Mutations in a nanobody designed against a bacterial EthD domain-containing protein

The target was a bacterial EthD domain-containing protein, modelled with this sequence: MAEDSAANSQIVLNVLYNEPTDPAAFEAYYAQTHLPLVDKIAGLANAVLIKGLPNPDGSKPAFYRIAQLYFDSAEQMAASMGSPEGQAAVADLANFATGGVTVVAGTTT

The starting nanobody, numbered sequentially and not by an antibody scheme, was: QLQLVESGGGLVQAGGSMRLSCAASRNDDFAVMGWHRQAPGKQRELVAKIILIFPYYADSVKGRFTISRDNTKNTVYLQMNSLKVEDTAVYYCAAALFGAKDPYWGQGTQVTVSS

In silico complex, binder last:
Amino acid sequence: MAEDSAANSQIVLNVLYNEPTDPAAFEAYYAQTHLPLVDKIAGLANAVLIKGLPNPDGSKPAFYRIAQLYFDSAEQMAASMGSPEGQAAVADLANFATGGVTVVAGTTT
Amino acid sequence: QLQLVESGGGLVQAGGSMRLSCAASRNDDFAVMGWHRQAPGKQRELVAKIILIFPYYADSVKGRFTISRDNTKNTVYLQMNSLKVEDTAVYYCAAALFGAKDPYWGQGTQVTVSS
């Protein structure tokens, strides 16, 4: 019996993009190539795509973009990200995320 | 120039364990670090890689090998357990930066598994 001790929480994989060297190139590749790869990953409960807003003083945000991939469990995240489709999507980051990427996995509370 | 330095290779009996280390000469933010191997007369093949926080393994080593990285030391490790004679090869460290066309390669370290 897999008891659902986390019935009210989900796992969130936060993908934090730093400012790329060429934002226009980033956006074109992201929409045309990267997101279709992400769409092939089975087992996502939800995905939220976020574009950073300028800070109130007009400066650039701490992160250029954020993607939040939701999973119902850590086991599901491991299965989804360990699949061939997950590997392809993760490996693709190097092709366009020229400013680098930080990844933080966590649980909702 | 960025250099990758492998260590930990050598001779080991079948069924034994060995840990390989690969240290990068700079504290760069690598998109991927990993291990390939080349046995005599064969093409170099992927053994394991870690992309960001996610490890990936060749089928032949799943369950026996574990890849990990220590970003504070810019180092990637390969823990090899339940070694088999067919694991005998030169093991190469590889790493790539975000946006880079080509990976960097280490010089290789010999692993010899005897029966």
């Amino acid at each position: 019996m897999a008891e659902d001790s986390a019935a009210n929480s989900q796992i969130v994989l936060n993908v934090l993009y730093n400012e790329p060297t060429d934002p226009a190139a980033f956006e074109a590749y992201y929409a045309q190539t990267h997101l279709p790869l992400v769409d092939k990953i089975a087992g996502l409960a939800n995905a939220v795509l976020i574009k950073g807003l300028p800070n109130p003083d007009g400066s650039k945000p701490a992160f250029y973009r954020i993607a939040q991939l939701y999973f119902d469990s850590a086991e599901q995240m491991a299965a989804s990200m360990g699949s061939p489709e997950g590997q392809a999507a993760v490996a693709d980051l190097a092709n366009f995320a020229t400013g680098g990427v930080t990844v933080v996995a966590g649980t909702t509370t | 120039q960025l250099q990758l330095v492998e260590s930990g290779g050598g001779l080991v009996q079948a069924g034994g364990s060995m840990r390989l280390s690969c240290a990068a000469s700079r504290n760069d933010d690598f998109a991927v670090m990993g291990w390939h191997r080349q046995a005599p007369g064969k093409q170099r093949e992927l053994v394991a890689k870690i992309i960001l926080i996610f490890p990936y393994y060749a089928d032949s080593v799943k369950g026996r090998f574990t890849i990990s990285r220590d970003n504070t030391k810019n180092t990637v490790y390969l823990q090899m357990n339940s070694l088999k004679v067919e694991d005998t090869a030169v093991y190469y460290c590889a790493a790539a930066l975000f946006g880079a066309k080509d990976p960097y390669w280490g010089q290789g370290t010999q692993v010899t598994v005897s029966s």

All structures and effects described here were computed, and none was measured in an experiment.

The first mutant, with leucine in place of the nanobody's Ile51 and histidine in place of Phe98, was predicted to bind far more weakly than the starting design. Ile51, in CDR2, had rested against target Val90 and Ala91, and Phe98, in CDR3, against target Ala97, Gly100 and Val101. The mutant could not be placed reliably on the target. A differently branched side chain at 51 or a more polar ring at 98 may have suited these nonpolar surfaces poorly.

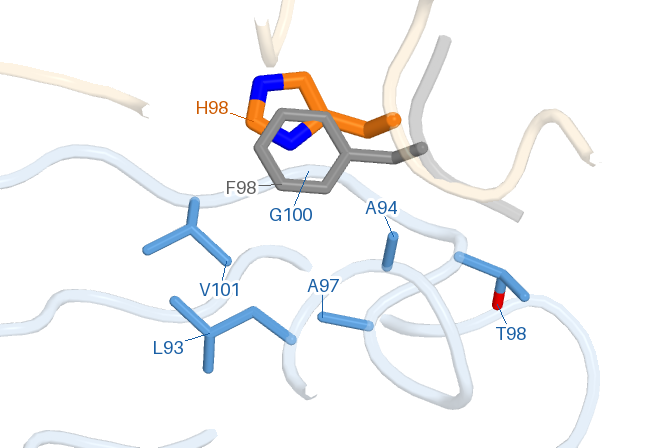
Histidine in place of Phe98 near target Ala97, Gly100 and Val101, with the old side chain gray, the new one orange and target residues blue. These views use one predicted model apiece and draw its polar contacts as dashes; the text counts only contacts that most of the models share.

Tryptophan in place of Phe98 was predicted to be helpful. It kept the contacts with target Ala97, Gly100 and Val101 and also reached Leu93, Ala94 and Thr98. The larger indole ring probably buried more of this patch, where mostly small side chains leave room for a broad, flat group. This mutant became the current lead.

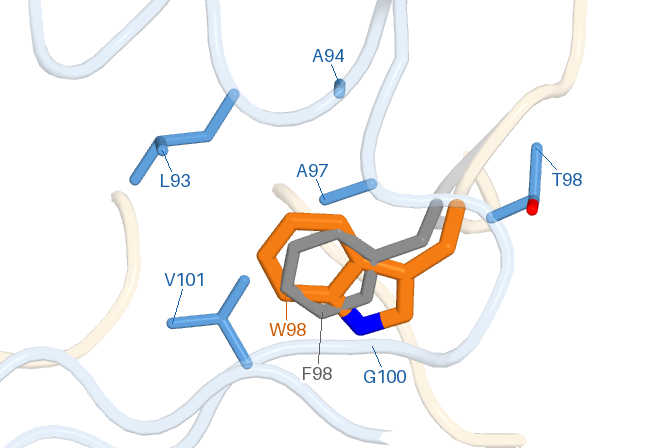
Tryptophan in place of Phe98, with target Leu93, Ala94, Ala97, Thr98, Gly100 and Val101.

With leucine in place of Tyr56 in CDR2, the nanobody was predicted to bind more weakly than the current lead. Tyr56 had lain against target Gln87 and formed a hydrogen bond to the backbone of target Met81. Leucine still met Gln87 but had no hydroxyl for that bond, a likely reason for the decline. Nearby, the nanobody's Ile53 also lost contact with target Val103.

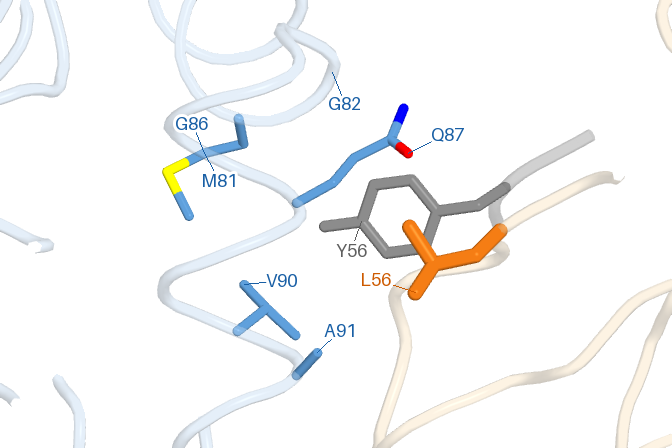
Leucine in place of Tyr56, with target Met81, Gln87 and Val90.

Phenylalanine in place of Tyr56, combined with arginine in place of Leu97, was predicted to be very harmful. No dependable model of the complex emerged. Phenylalanine could not supply the hydrogen bond to target Met81, while arginine introduced a charge at a CDR3 position that had made no consistent target contact. Either mutation could have contributed.

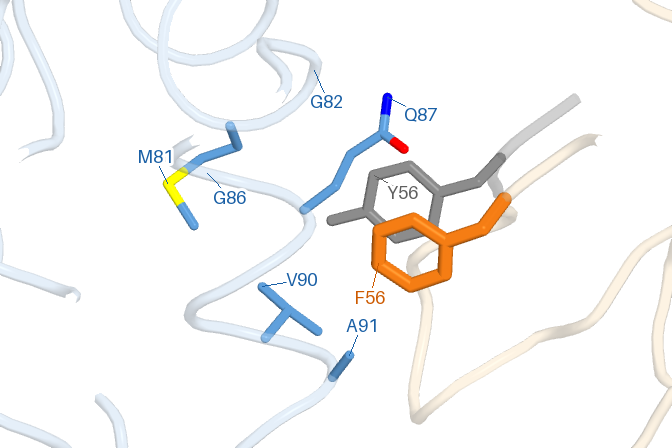
Phenylalanine in place of Tyr56 in the double mutant, with target Met81, Gln87 and Val90.

A mutant carrying only phenylalanine in place of Tyr56 was predicted to bind more weakly. The ring stayed against target Gln87 and also met Val90, but the bond to the Met81 backbone was gone. Because the two residues differ only by a hydroxyl, this suggested that ring packing could not make up for the hydrogen bond. The decline was smaller than in the double mutant, implying that Arg97 had added to the damage there.

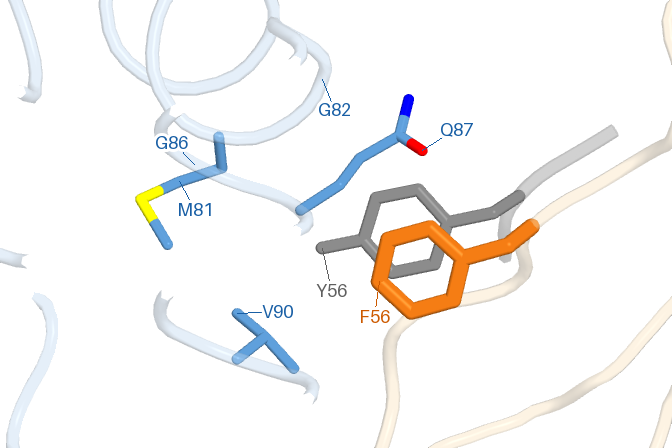
Phenylalanine in place of Tyr56, with target Met81, Gly82, Gly86, Gln87 and Val90.

Leucine in place of Phe54 in CDR2 was predicted to be severely harmful. Phe54 had sat among target Leu13, Met81 and Val90, a hydrophobic cluster drawn from strand and helix, and without it the nanobody's placement became uncertain. Leucine is also hydrophobic, so the site appeared to require the reach or flat shape of the ring as well.

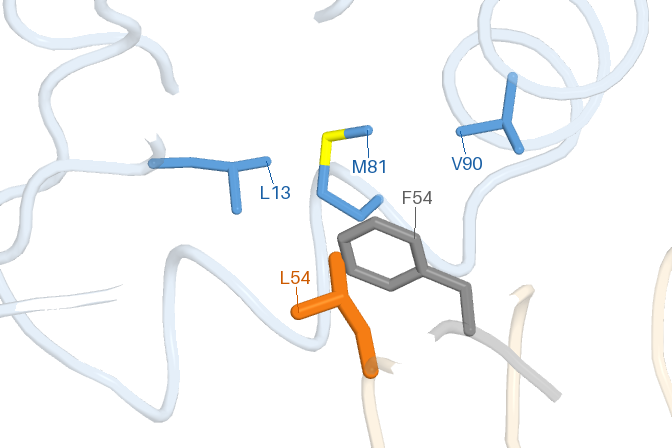
Leucine in place of Phe54, with target Leu13, Met81 and Val90.

When leucine in place of Phe54 was paired with asparagine in place of Tyr56, the mutant was predicted to bind much more weakly. Both rings that had engaged target Met81 were removed, and the model was too uncertain to assign new contacts. Leu54 alone had already caused a large decline, so the effect of the short, polar asparagine could not be separated.

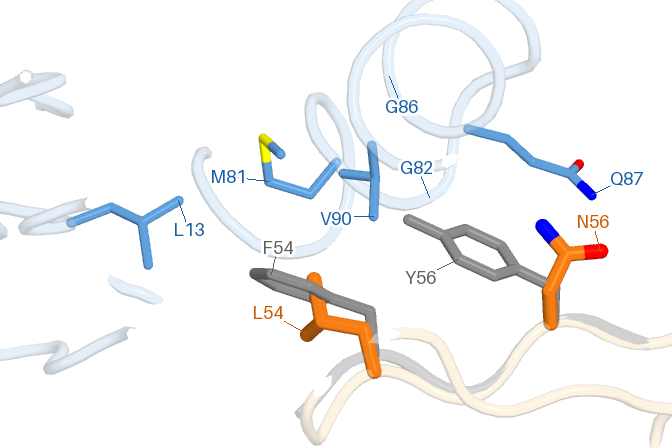
Leucine in place of Phe54 and asparagine in place of Tyr56, laid onto the earlier design's pose, with target Leu13, Met81, Gln87 and Val90.

Asparagine in place of Trp98 was predicted to be harmful. It formed a hydrogen bond to the backbone of target Ala97 but gave up the broad packing of the indole. Elsewhere, the nanobody's Tyr56 gained contact with target Gly82, while its Leu52 lost target Val101 and its Gly99 lost a backbone-to-backbone hydrogen bond with target Ala94. The new polar contact apparently could not replace a large ring that may also have steadied its neighbours.

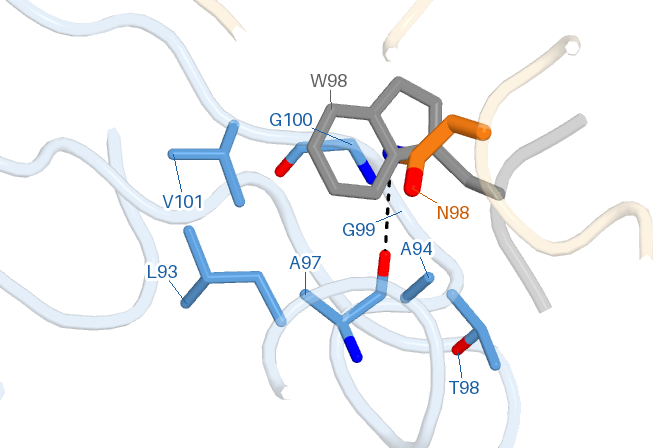
Asparagine in place of Trp98, with target Ala94, Ala97 and Val101.

The mutant with proline in place of Trp98 was predicted to bind far more weakly. It yielded no trustworthy bound arrangement. Proline is too small to cover the target surface from Leu93 to Val101 as tryptophan had, and its restricted backbone may also have distorted CDR3.

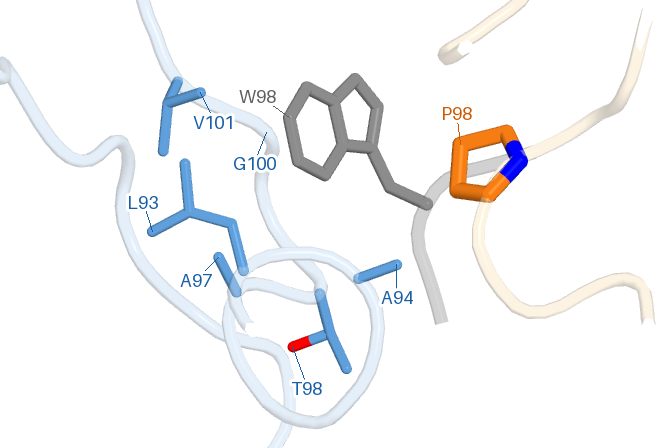
Proline in place of Trp98, with target Leu93, Ala94, Ala97 and Val101.

Methionine in place of Leu52 and valine in place of Tyr56 were together predicted to be highly harmful. Leu52, in CDR2, had lain on the target strand residues Val101 and Val103, but the mutant's contacts could not be established. Valine lacks both the ring and the hydroxyl of Tyr56, and methionine is more flexible than leucine. Whether Met52 alone would have been tolerated remained unknown.

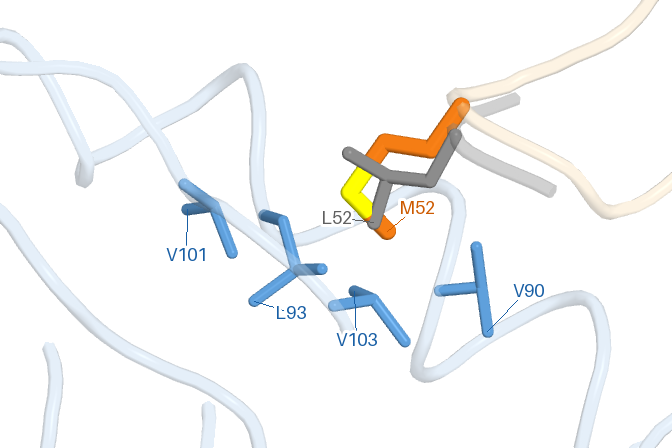
Methionine in place of Leu52, with target Val90, Leu93, Val101 and Val103.

With serine in place of Trp98, the nanobody was predicted to bind much more weakly. Its position on the target was poorly defined. A small polar side chain presumably left the patch around target Ala97 and Val101 uncovered, in keeping with the asparagine and proline results.

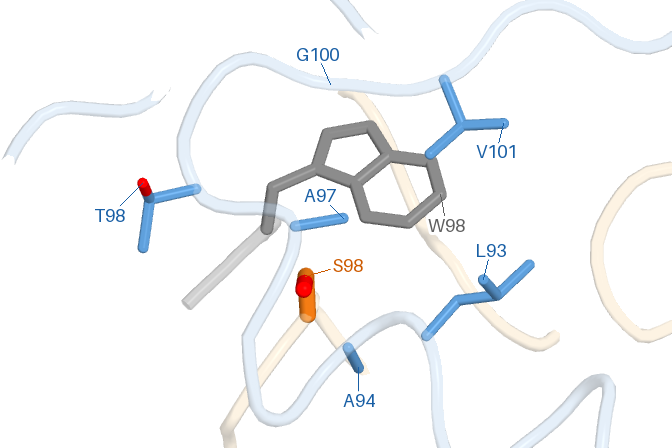
Serine in place of Trp98, with target Leu93, Ala94, Ala97 and Val101.

The mutant with leucine in place of Ala96 in CDR3 was predicted to bind more tightly. Alanine had made no persistent target contact, whereas the longer leucine just reached target Ala94. It may have extended the nonpolar surface beside the nanobody's Trp98, although so light a contact was only a partial explanation. Leu96 joined Trp98 in the current lead.

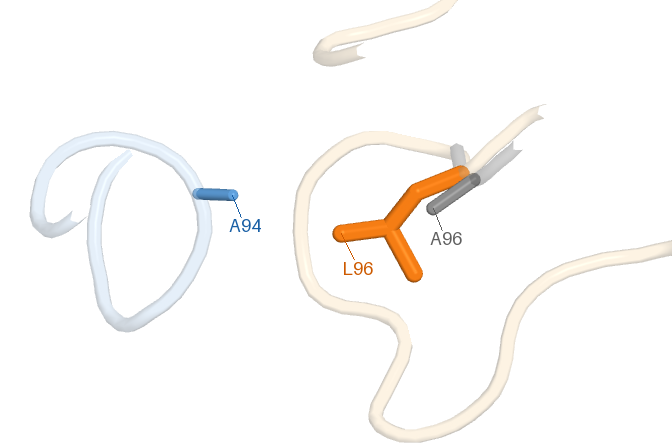
Leucine in place of Ala96, with target Ala94.

Tyrosine in place of Phe54 was predicted to be harmful. The ring kept target Met81 and Val90 but lost Leu13, and the nanobody's Tyr56 lost its hydrogen bond to Met81. The added hydroxyl was probably hard to accommodate among nonpolar side chains.

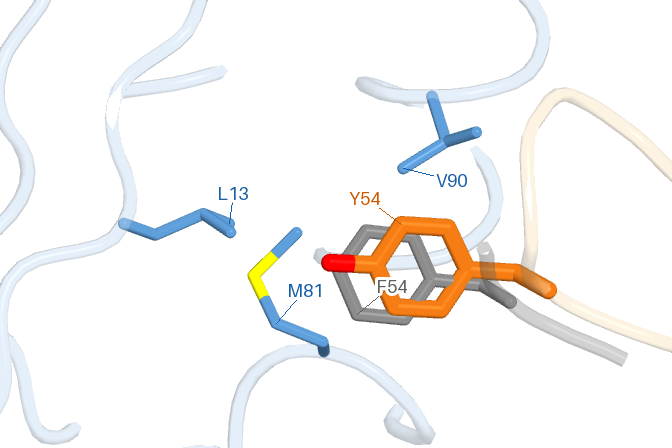
Tyrosine in place of Phe54, with target Leu13, Met81 and Val90.

Alanine in place of Pro103 in CDR3 was predicted to be harmless, leaving binding about the same. Neither residue engaged the target consistently, and the loop did not seem to depend on the rigidity of proline here. The mutation was not carried forward.

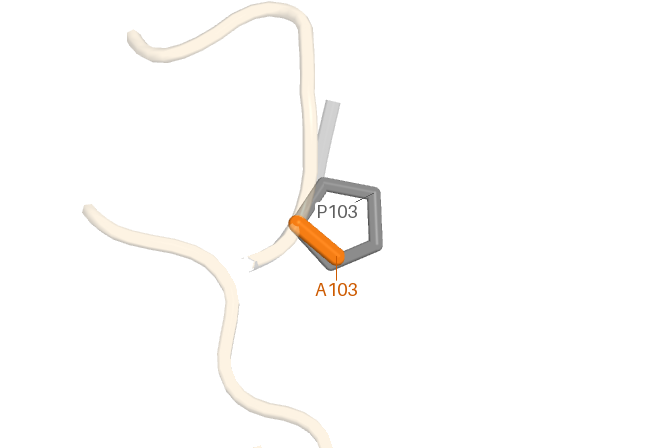
Alanine in place of Pro103, with no target residue close enough to be drawn.

A mutant with threonine in place of Ile53 and lysine in place of Gly99 was predicted to bind more weakly. In CDR2, the smaller, more polar threonine lost the contact that Ile53 had made with target Val103. In CDR3, Gly99 had only grazed target Ala94 and Thr98 in the current lead, and lysine made similarly faint contact with target Thr21 and Thr98. Lost hydrophobic packing, reduced backbone freedom or both could have been responsible.

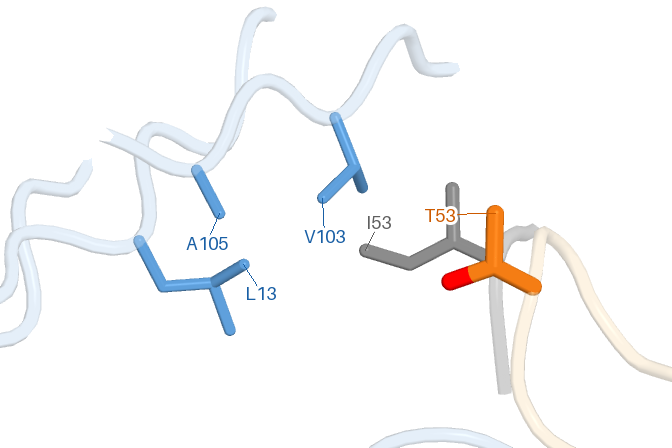
Threonine in place of Ile53, with target Leu13, Val103 and Ala105.

Glutamate in place of Val32, together with glycine in place of Leu97, was predicted to be helpful. Position 32, in CDR1, had no stable target contact before or after, and Gly97 only brushed target Ala94. These contacts did not explain the gain, and neither mutation could be credited separately. Both were carried into the current lead.

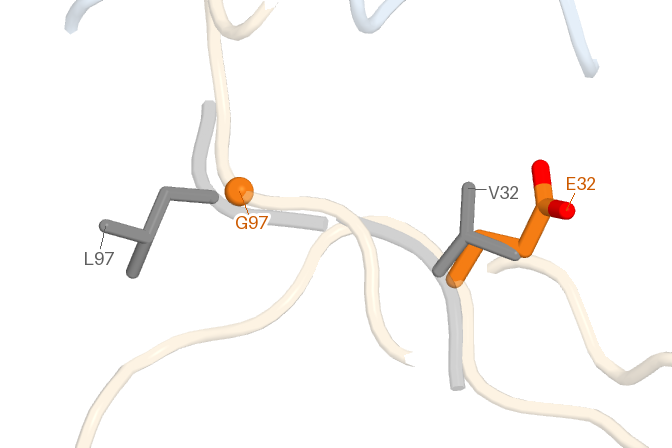
Glycine in place of Leu97 and glutamate in place of Val32, with no target residue close enough to be drawn.

In this background, the mutant with tyrosine in place of Phe54 was predicted to bind more weakly. Tyrosine retained target Met81 but lost both Leu13 and Val90, again suggesting that the cluster accepted a hydroxyl poorly.

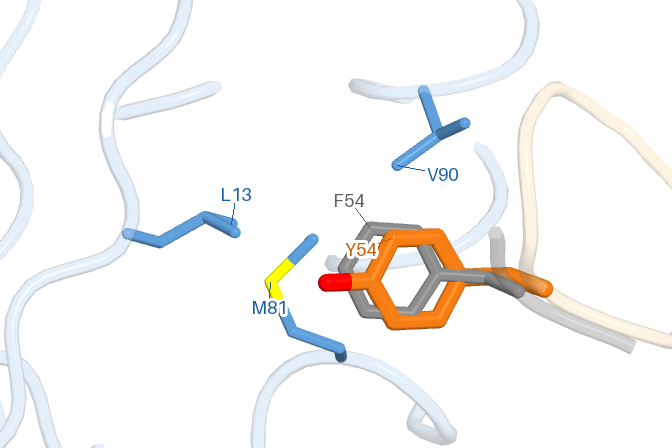
Tyrosine in place of Phe54, shown with target Leu13, Met81 and Val90.

With threonine in place of Pro55 in CDR2, the nanobody was predicted to bind more tightly. Neither residue made lasting contact with the target, so direct interactions did not account for the result. Position 55 lies between Phe54 and Tyr56, and releasing the proline constraint may have let those rings settle more comfortably. Thr55 was kept in the current lead.

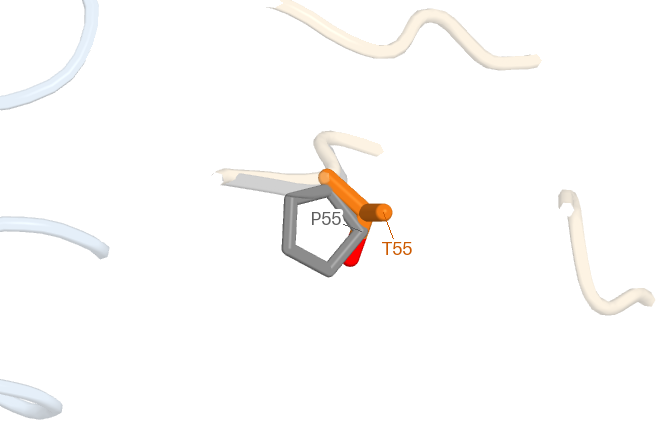
Threonine in place of Pro55, with no target residue close enough to be drawn.

Tyrosine in place of Phe54, now next to Thr55, was predicted to be harmful. This time the ring kept its contacts with target Leu13, Met81 and Val90, so lost packing could not be the general explanation. The cost of removing a hydroxyl from water and placing it in nonpolar surroundings would fit all three Tyr54 mutants.

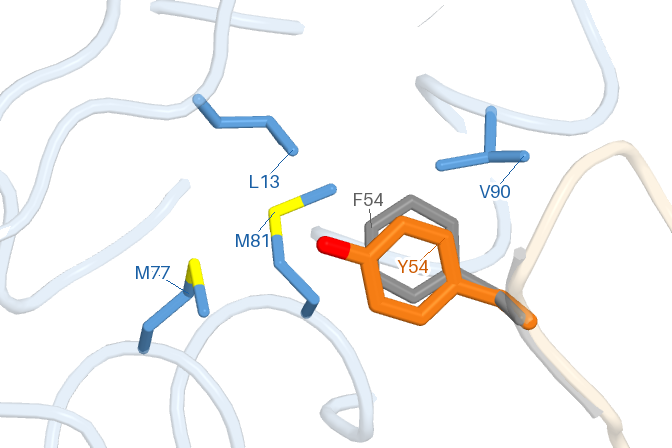
Tyrosine in place of Phe54, with target Leu13, Met77, Met81 and Val90.

The best design overall carried Glu32, Thr55, Leu96, Gly97 and Trp98, and was predicted to bind far more tightly than the starting nanobody, with a confidently modelled interface. Its sequence was: QLQLVESGGGLVQAGGSMRLSCAASRNDDFAEMGWHRQAPGKQRELVAKIILIFTYYADSVKGRFTISRDNTKNTVYLQMNSLKVEDTAVYYCAALGWGAKDPYWGQGTQVTVSS

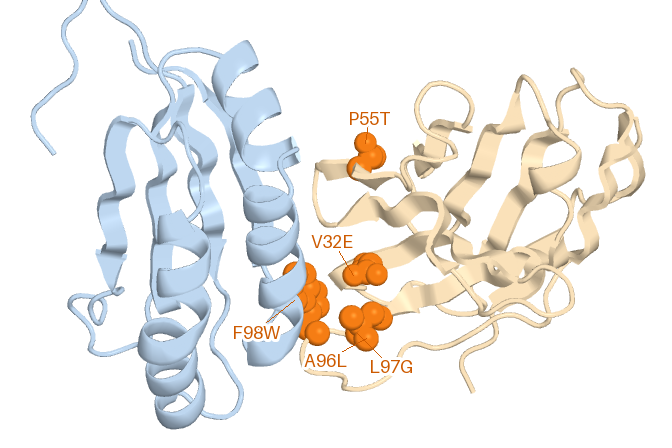
The whole final complex, with the target pale blue, the nanobody pale orange and side chains that differ from the start as orange spheres.

Overall, the predictions favored a largely hydrophobic binding surface built on three aromatic nanobody residues. Position 54 was best served by phenylalanine against target Leu13, Met81 and Val90. Position 56 favored tyrosine, which both lay on target Gln87 and hydrogen bonded to the Met81 backbone. Position 98 favored tryptophan, spread across the target patch from Leu93 to Val101. Around them, aliphatic Ile51, Leu52 and Ile53 covered target Val90, Ala91, Val101 and Val103, while the nanobody's Ala31 and Leu96 met target Ala94 and its Gly99 formed a backbone hydrogen bond with the same residue. Thr55 and the pairing of Glu32 with Gly97 were also favored, possibly through loop shape. The predictions argued against a hydroxyl or a smaller aliphatic side chain at 54, loss of the hydroxyl at 56, and small polar residues or proline at 98.